Researcher: How does an antibody grip a site where acidic side chains sit among greasy ones, on a helix flanked by loops? My target is an MmcQ-like protein from Rhodobacterales, and my binder is an Fv, numbered sequentially along each chain.

Target: MSDPDITALCAALPGASCSQPFGPEADVWKLAGKIFAIVSTMGGGVSVKCRDTETAHLLIEMGRATPAPYLPRGGWVRIMPGTMPPDELAERIATSYAVIRASLPKRLRDQTLA

Starting Fv: VH: QVQLQESGPGLVKPSETLSLTCTVSGFSGGRYGRHWVRQAPGKGLEWLGVIMSDGITEYNTPFTSRLTISVDTSKNQFSLKLSSVTAADTAVYYCARTYQGIFEHWGQGTLVTVSS VL: EIVLTQSPDFQSVTPKEKVTITCRASQSVYILLHWYQQKPDQSPKLLIKHASTLESGIPSRFSGSGSGTDFTLTINSLEAEDAATYYCQQTLEPPETFGQGTKLEIK

This is the structural model for those sequences.
């Protein structure tokens, strides 16, 4: 079962949609077809995209995050329960959404105005 | 097996620079934090600082003006320099390496005595 | 800086008894608290990571609990070889501080 606070944060983001393309153990949150978060339904935390690959490497090296499952390429981390303050976790989810939104063509970004 | 070994002079004169090297042997894939920790005789463990794999350093506040940690990846080594030492810097110095923030590997420690 | 305060500083204990050591953090470290054992003239040895996860090869008589600011290391049936100094350490943020230590001796 997904953490309800993390689910609420993702669900509140404009244009966010959820599906389970990798099976029932993860909720995949997308904006305009692009993943911005993967939330474990088995208590394994949330995978998010960092602002850049060096931020992701430092978070992992410092033990604040682990490598993200399903998204092994740079920039993604998994934040495990109990390893990060809730306000920082919310900021990491919002940053991931913003990074993905910024990568969209303008017409798609306009559809996600909050 | 990953092994860490400290090396350097065991005796340093006051006001001089303490210089130690940690040599890492064994399998070393991945990204690791490289730390120095010391322990004065009969006292507890004191974290000194870290150098991250991107070269960023963090030093414990009392040491920010005197401590330099550096790495030589071609030799699989990292080093500590502590300037302007006094008798208060006499301690066993440990190098340690973290994987995902956990201090899983420690050197055996080397005693450095600061004395004239 | 996050200060870790251990209790007690020293304890003389009888073999086979249960021993409890506490560590209190000056602010929440979530589960980013770890326990080490140090025997005389040896480097520290990791016992427990992330508050409660037993490191591979550590006897099951050792356990850890807690989150946030209050943490406990428990030795459920003390063995003579457990005479050592025990340290907690936080890794939430630099400086990655240690507690002052708890020395256990055998009566």
């Amino acid at each position: 079962m997904s953490d309800p606070d993390i689910t609420a944060l993702c669900a509140a983001l404009p244009g966010a949609s959820c599906s389970q393309p990798f099976g029932p153990e993860a909720d995949v949150w997308k904006l305009a077809g692009k993943i911005f978060a993967i939330v474990s339904t088995m208590g394994g935390g949330v995978s998010v995209k960092c602002r850049d690959t060096e931020t992701a490497h430092l978070l992992i090296e410092m033990g604040r995050a682990t490598p993200a499952p399903y998204l092994p390429r740079g920039g993604w981390v998994r934040i495990m329960p109990g390893t990060m303050p809730p306000d920082e976790l919310a900021e990491r989810i919002a940053t991931s959404y913003a990074v993905i939104r910024a990568s969209l063509p303008k017409r798609l970004r306009d559809q996600t105005l909050a | 097996q990953v092994q860490l070994q400290e090396s350097g002079p065991g005796l340093v004169k006051p006001s001089e620079t303490l210089s130690l090297t940690c040599t890492v042997s064994g399998f070393s894939g991945g990204r690791y934090g490289r730390h120095w920790v010391r322990q004065a005789p009969g006292k507890g463990l004191e974290w000194l600082g870290v150098i991250m794999s991107d070269g960023i350093t963090e030093y414990n506040t009392p040491f920010t003006s005197r401590l330099t940690i550096s790495v030589d990846t071609s030799k699989n080594q990292f080093s500590l320099k502590l300037s302007s030492v006094t008798a208060a810097d006499t301690a066993v110095y440990y190098c340690a390496r973290t994987y995902q923030g956990i201090f899983e590997h420690w050197g055996q420690g080397t005693l450095v005595t600061v004395s004239s | 800086e996050i200060v870790l305060t251990q209790s007690p500083d020293f304890q003389s204990v009888t073999p086979k008894e249960k021993v409890t050591i506490t560590c209190r953090a000056s602010q929440s470290v979530y589960i980013l608290l770890h326990w080490y054992q140090q025997k005389p003239d040896q480097s520290p040895k990791l016992l427990i990571k992330h508050a409660s996860t037993l490191e591979s090869g550590i006897p099951s008589r050792f356990s850890g609990s807690g989150s946030g600011t209050d943490f406990t290391l428990t030795i459920n049936s003390l063995e003579a070889e457990d005479a050592a100094t025990y340290y907690c350490q936080q890794t939430l943020e630099p400086p990655e501080t240690f507690g002052q230590g708890t020395k256990l001796e055998i009566k």

Modeller: Every structure and outcome here is computed, with no assay behind it. Heavy Ser53 and Gly101 hydrogen-bond to target Glu61 on the helix, while light Tyr30, Ile31 and Leu32 cover the target loop from Gly82 to Pro85. Each variant is compared with the parent sequence, meaning the best design so far.

Researcher: Is the Fv a worse binder after heavy M52F + heavy Q100R + light L92Y?

Modeller: Yes, it is predicted to bind worse. In the parent, heavy Met52 rests on target Glu61 and Met62, heavy Gln100 meets target Ile60, and light Leu92 makes a backbone hydrogen bond to target Arg64. The variant has no reliable placement, so the cause is unclear.

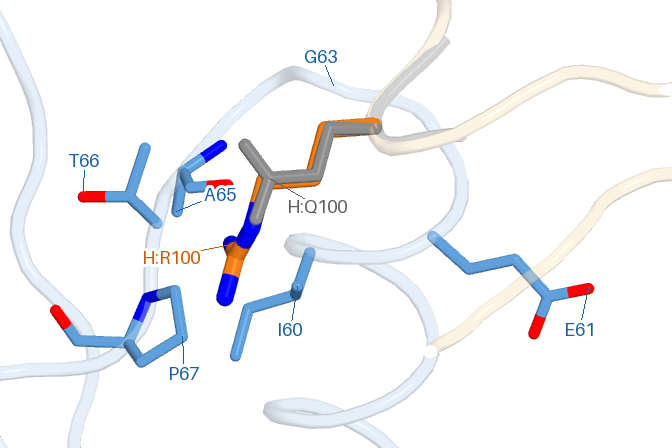
Heavy Q100R is overlaid on the parent's pose, with the old side chain gray, the new one orange and target residues, including Ile60, blue. In every panel, a dashed line is a polar contact in that particular model; only those that persist from model to model count as bonds in the text.

Researcher: Before I order heavy M52F alone, does it hurt binding?

Modeller: Yes, predicted binding suffers. A rigid ring may fit against target Glu61 and Met62 less easily than flexible methionine in these surroundings, but the structure is too uncertain to tell.

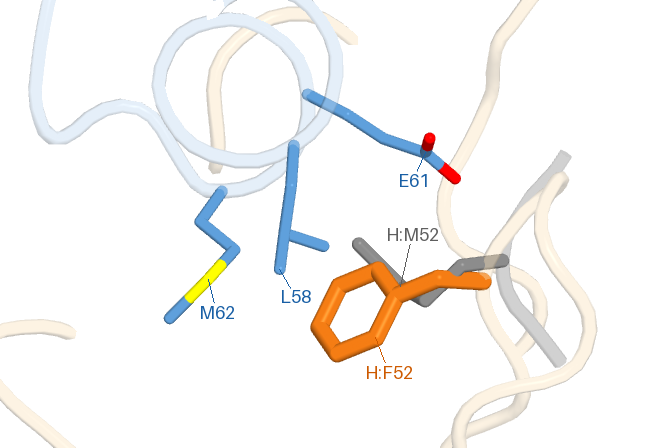
Heavy M52F is shown beside target Leu58, Glu61 and Met62.

Researcher: Would heavy Y32W + heavy G33N + light Y30R improve our hit?

Modeller: No, it is a predicted setback. Heavy Tyr32 and Gly33 only graze target Glu61, while light Tyr30 lies against target Gly82 and Pro85. Crowding or loss of that ring could matter, though no dependable pose emerges.

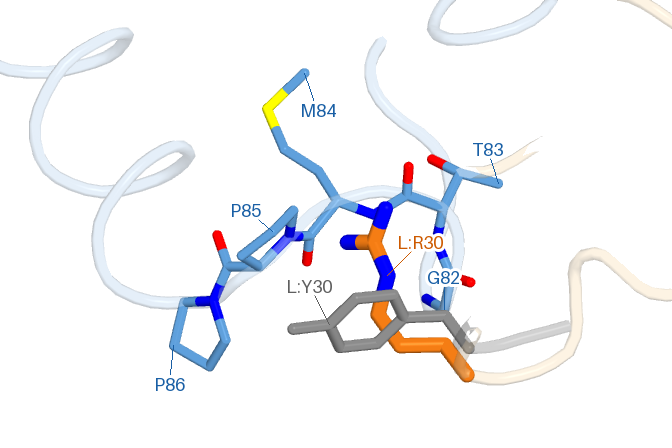
Light Y30R is overlaid on the parent's pose near target Gly82 and Pro85.

Researcher: With heavy M52F + light L32K, would the complex be more or less stable?

Modeller: Less stable, as modelled, with its geometry unresolved. Lysine puts a charge where light Leu32 touches target Thr83, but heavy M52F already does harm alone, so lysine's share is unknown.

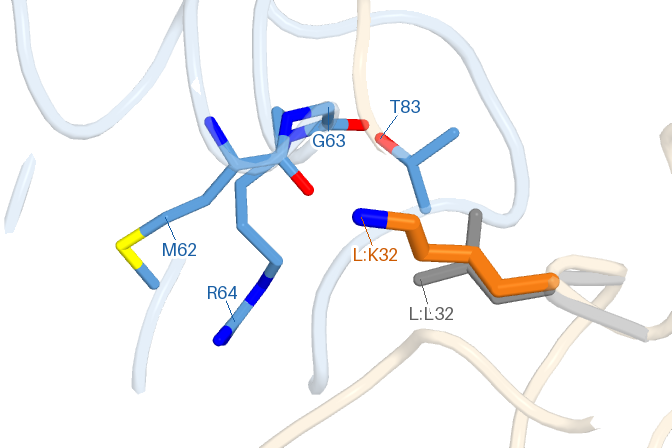
Light L32K is overlaid on the parent's pose near target Arg64 and Thr83.

Researcher: Is heavy M52F + heavy D54S likely to strengthen binding?

Modeller: No, it is predicted to be neutral. Heavy Phe52 adds target Leu58 to methionine's contacts, and heavy Ile56 also reaches it. Heavy Ser54 removes a negative charge near target Glu54 and makes a backbone hydrogen bond to target Glu61, while heavy Ser53 loses a bond there. Serine apparently offsets the ring's cost.

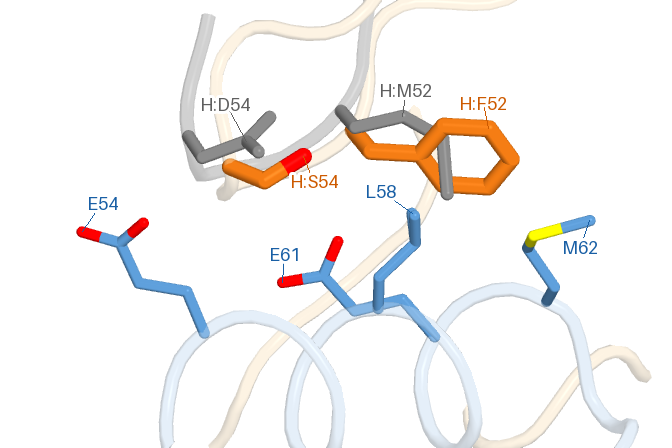
Heavy M52F + heavy D54S is shown with target Glu54, Leu58, Glu61 and Met62.

Researcher: Where does light Y30M + light I31H land relative to the parent sequence?

Modeller: Below it in the predictions. Light Ile31 pairs backbones with target Gly82 and nestles against Gly82 and Thr83. A more polar histidine, or losing the neighbouring tyrosine, may unsettle this patch, but the new contacts are uncertain.

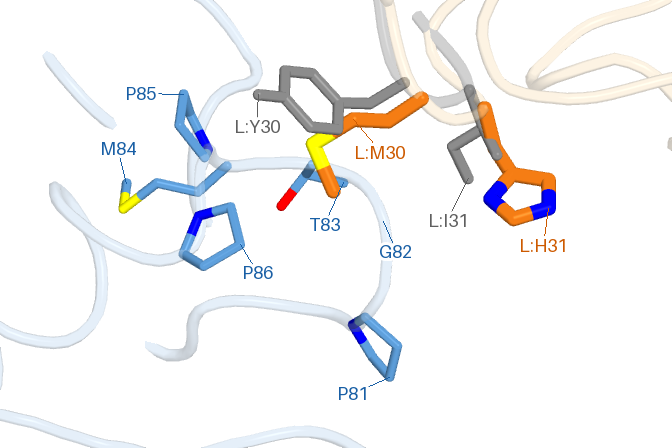
Light Y30M + light I31H is overlaid on the parent's pose along target Pro81 to Pro86.

Researcher: Does heavy D54S alone make a worse binder?

Modeller: No, predicted binding is about the same. Serine merely brushes target Glu54, removing the pairing of like charges, but heavy Arg31 loses its salt bridge to that glutamate. The effects may cancel.

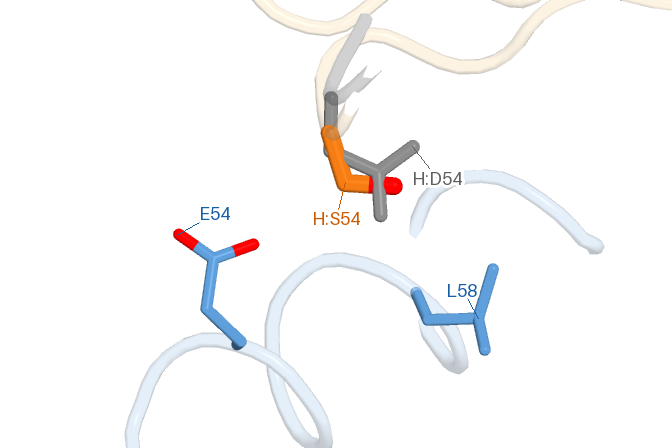
Heavy D54S is shown near target Glu54 and Leu58.

Researcher: Before I order heavy R31S + heavy S53T + light Y30F, does it hurt binding?

Modeller: Yes, binding is expected to suffer. Heavy Arg31 bridges to target Glu54 and hydrogen-bonds to target His57, and serine lacks its charge and reach. Without a trustworthy pose, threonine's extra methyl and tyrosine's lost hydroxyl remain suspects too.

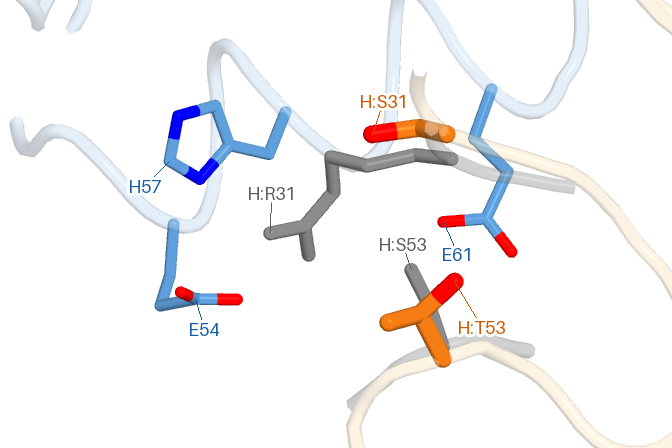
Heavy R31S + heavy S53T is overlaid on the parent's pose beside target Glu54, His57 and Glu61.

Researcher: Would switching to heavy Y32H + heavy G33H + heavy Q100N improve our hit?

Modeller: No, the prediction is a setback. Shorter asparagine may fail to reach target Ile60, and the histidines may disturb the fit around target Glu61. No credible arrangement is available to settle this.

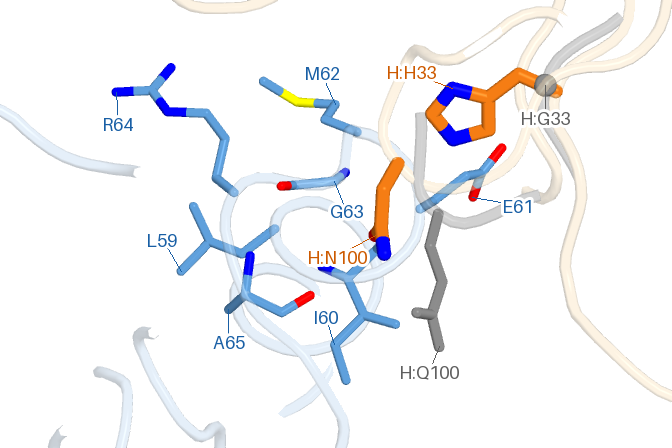
Heavy Q100N + heavy G33H is overlaid on the parent's pose near target Ile60 and Glu61.

Researcher: Would heavy M52F + light E96W make the complex more or less stable?

Modeller: Far more stable, by prediction, and this becomes the parent sequence. Light Glu96 has no lasting target contact, whereas Trp96 presses on target Met62. Heavy Phe52 covers target Leu58, Glu61 and Met62, although heavy Arg31 loses its salt bridge and heavy Asp54 leaves target Leu58. Since M52F alone is harmful, tryptophan makes the difference here, plausibly by replacing a charge with a broad nonpolar face beside methionine.

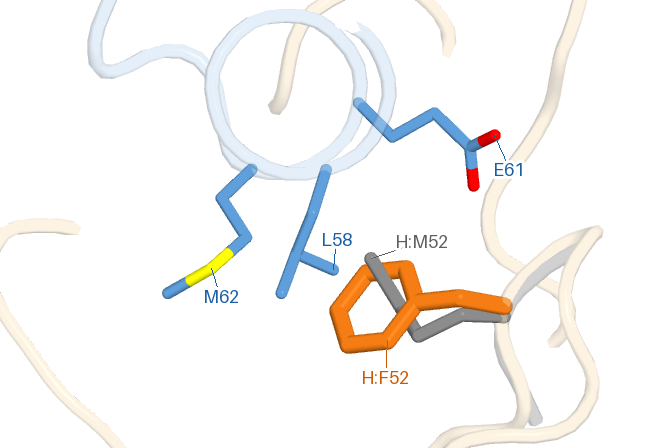
Heavy M52F is shown against target Leu58, Glu61 and Met62.

Researcher: Is heavy D54S likely to strengthen binding in this parent?

Modeller: No, the computed effect is about neutral, so aspartate stays. Heavy Asp54 has no steady partner here. Serine gains a backbone hydrogen bond to target Glu61 and heavy Ile56 meets target Leu58, but heavy Ser53 loses its bonds to that glutamate, which suggests an even trade.

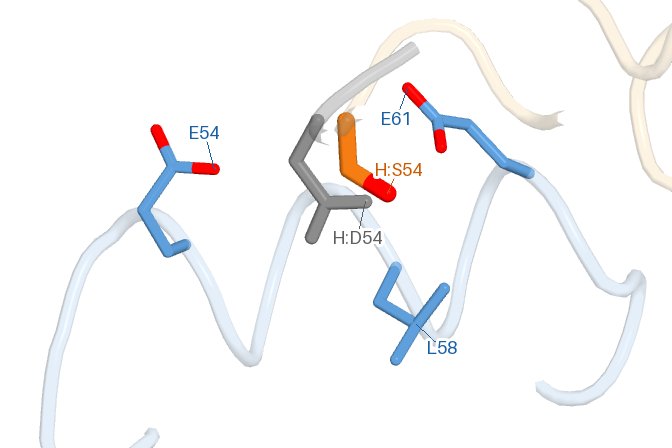
Heavy D54S is shown with target Glu54, Leu58 and Glu61.

Researcher: Where does light P94V land?

Modeller: Above the parent in the predictions, so it is carried forward. Valine, like proline, only skims target Met62, so local contacts do not explain the gain. Elsewhere, heavy Asp54 acquires a hydrogen bond to target His57.

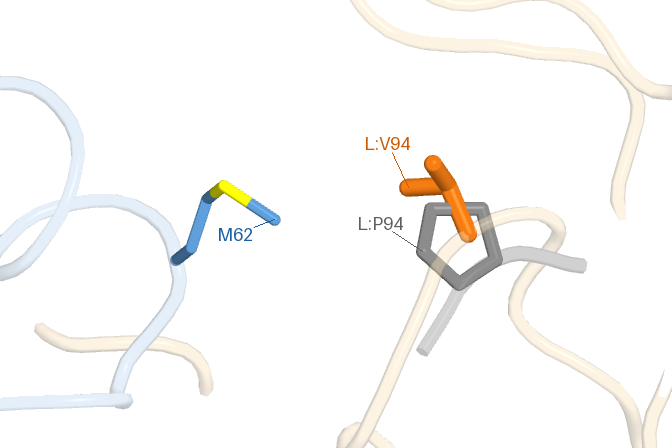
Light P94V is shown beside target Met62.

Researcher: Is the Fv a worse binder after heavy S53K + light I31S?

Modeller: Yes, it is predicted to bind far worse. Heavy Lys53 loses serine's hydrogen bonds to target Glu61 and hardly reaches it, despite the opposite charge. Light Ser31 hydrogen-bonds to target Gly82 but gives up isoleucine's packing. Heavy Arg31 and Asp54 also lose their bonds to target His57, and that aspartate nears target Glu54. Either substitution could be responsible.

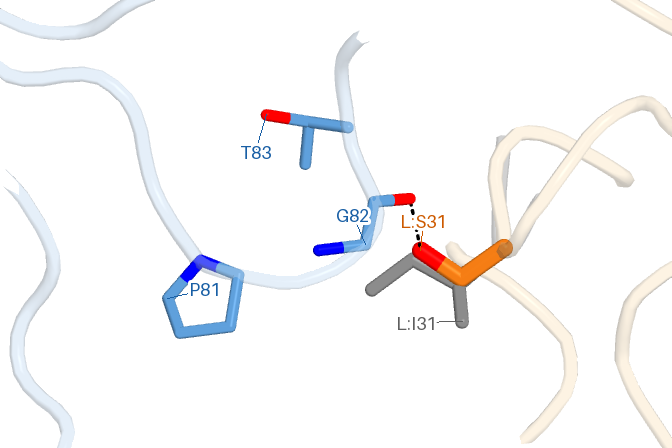
Light I31S is shown with target Pro81, Gly82 and Thr83.

Researcher: Before I order heavy D54S + light L92F + light V94F, does it hurt binding?

Modeller: No, it is predicted to help, and all three enter the parent sequence. Light Phe92 trades a backbone hydrogen bond to target Arg64 for packing against Arg64 and Pro85. Light Phe94 settles onto target Met62 as light Trp96 loses that contact. Heavy Ser54 drops aspartate's bond to target His57 and takes over bonding to target Glu61 from heavy Ser53. D54S is neutral in earlier parents, which points toward the rings' broader surfaces, though neither is isolated.

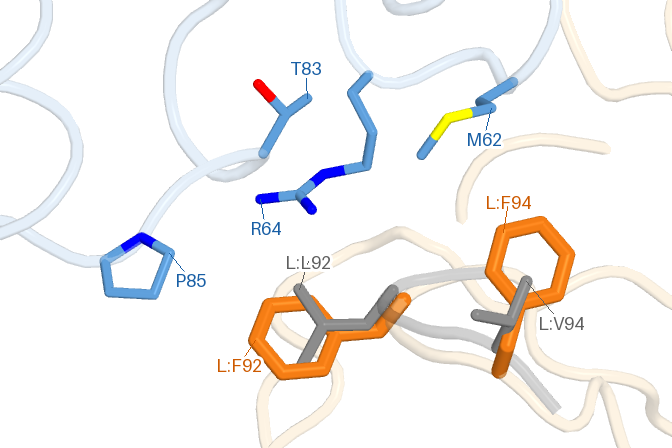
Light L92F + light V94F is shown with target Met62, Arg64 and Pro85.

Researcher: Would light Y30V improve our hit?

Modeller: No, it is a modelled setback. Tyrosine spans target Gly82, Met84 and Pro85, while valine exchanges Met84 for Thr83. The smaller side chain probably covers this loop less well, and light Trp96 regaining target Met62 does not compensate.

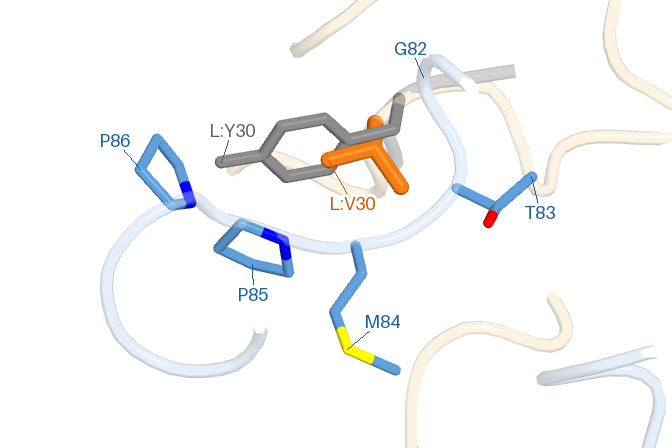
Light Y30V is shown along target Gly82 to Pro86.

Researcher: With light L32Y, would the complex be more or less stable?

Modeller: Far less stable, as computed. Tyrosine keeps leucine's contact with target Thr83, hydrogen-bonds to its backbone and reaches target Arg64. However, light Ile31 loses both its backbone bond and its packing with target Gly82, suggesting that the larger ring displaces its neighbour.

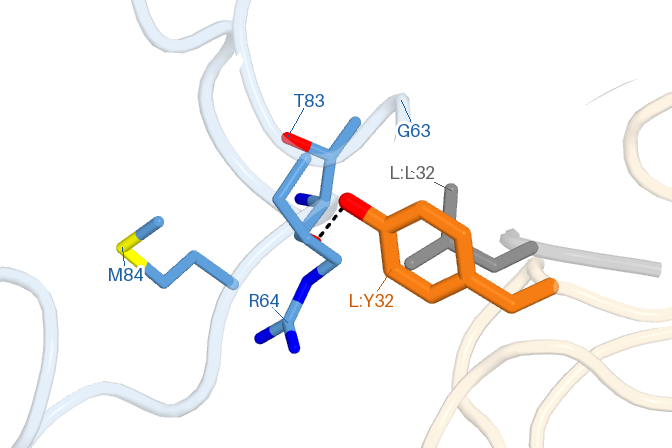
Light L32Y is shown near target Arg64 and Thr83.

Researcher: Which design ranks best overall?

Modeller: The one carrying heavy M52F + heavy D54S + light L92F + light P94F + light E96W. It is predicted to bind far better than the start, with a confidently modelled interface.

Its sequence: VH: QVQLQESGPGLVKPSETLSLTCTVSGFSGGRYGRHWVRQAPGKGLEWLGVIFSSGITEYNTPFTSRLTISVDTSKNQFSLKLSSVTAADTAVYYCARTYQGIFEHWGQGTLVTVSS VL: EIVLTQSPDFQSVTPKEKVTITCRASQSVYILLHWYQQKPDQSPKLLIKHASTLESGIPSRFSGSGSGTDFTLTINSLEAEDAATYYCQQTFEFPWTFGQGTKLEIK

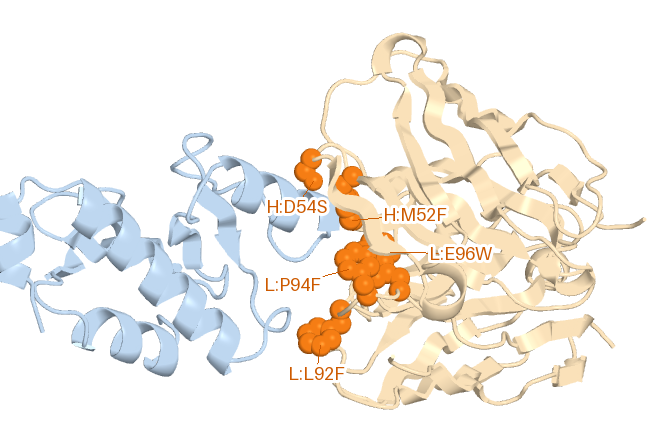
The whole final complex shows the target in pale blue and the binder in pale orange, with side chains that differ from the start as orange spheres.

Researcher: What does this target want from a binder?

Modeller: The predictions favor polar partners for target Glu61, supplied by heavy Arg31, the heavy Gly101 backbone and a serine at heavy 53 or 54. Around them, they favor aromatic cover: heavy Phe52 over target Leu58 and Met62, light Phe94 on that same methionine, and light Phe92 against target Arg64 and Pro85. Alongside heavy Phe52, light 96 does much better as tryptophan than as glutamate, even though its direct contact comes and goes. On the target's Gly82 loop, they favor keeping light Tyr30, Ile31 and Leu32, a ring followed by two aliphatic side chains.

They argue against heavy M52F on its own, shrinking light 30 to valine, enlarging light 32 to tyrosine, and pairing heavy Lys53 with light Ser31. Added contacts appear to be a poor trade when they cost the backbone bond to target Gly82.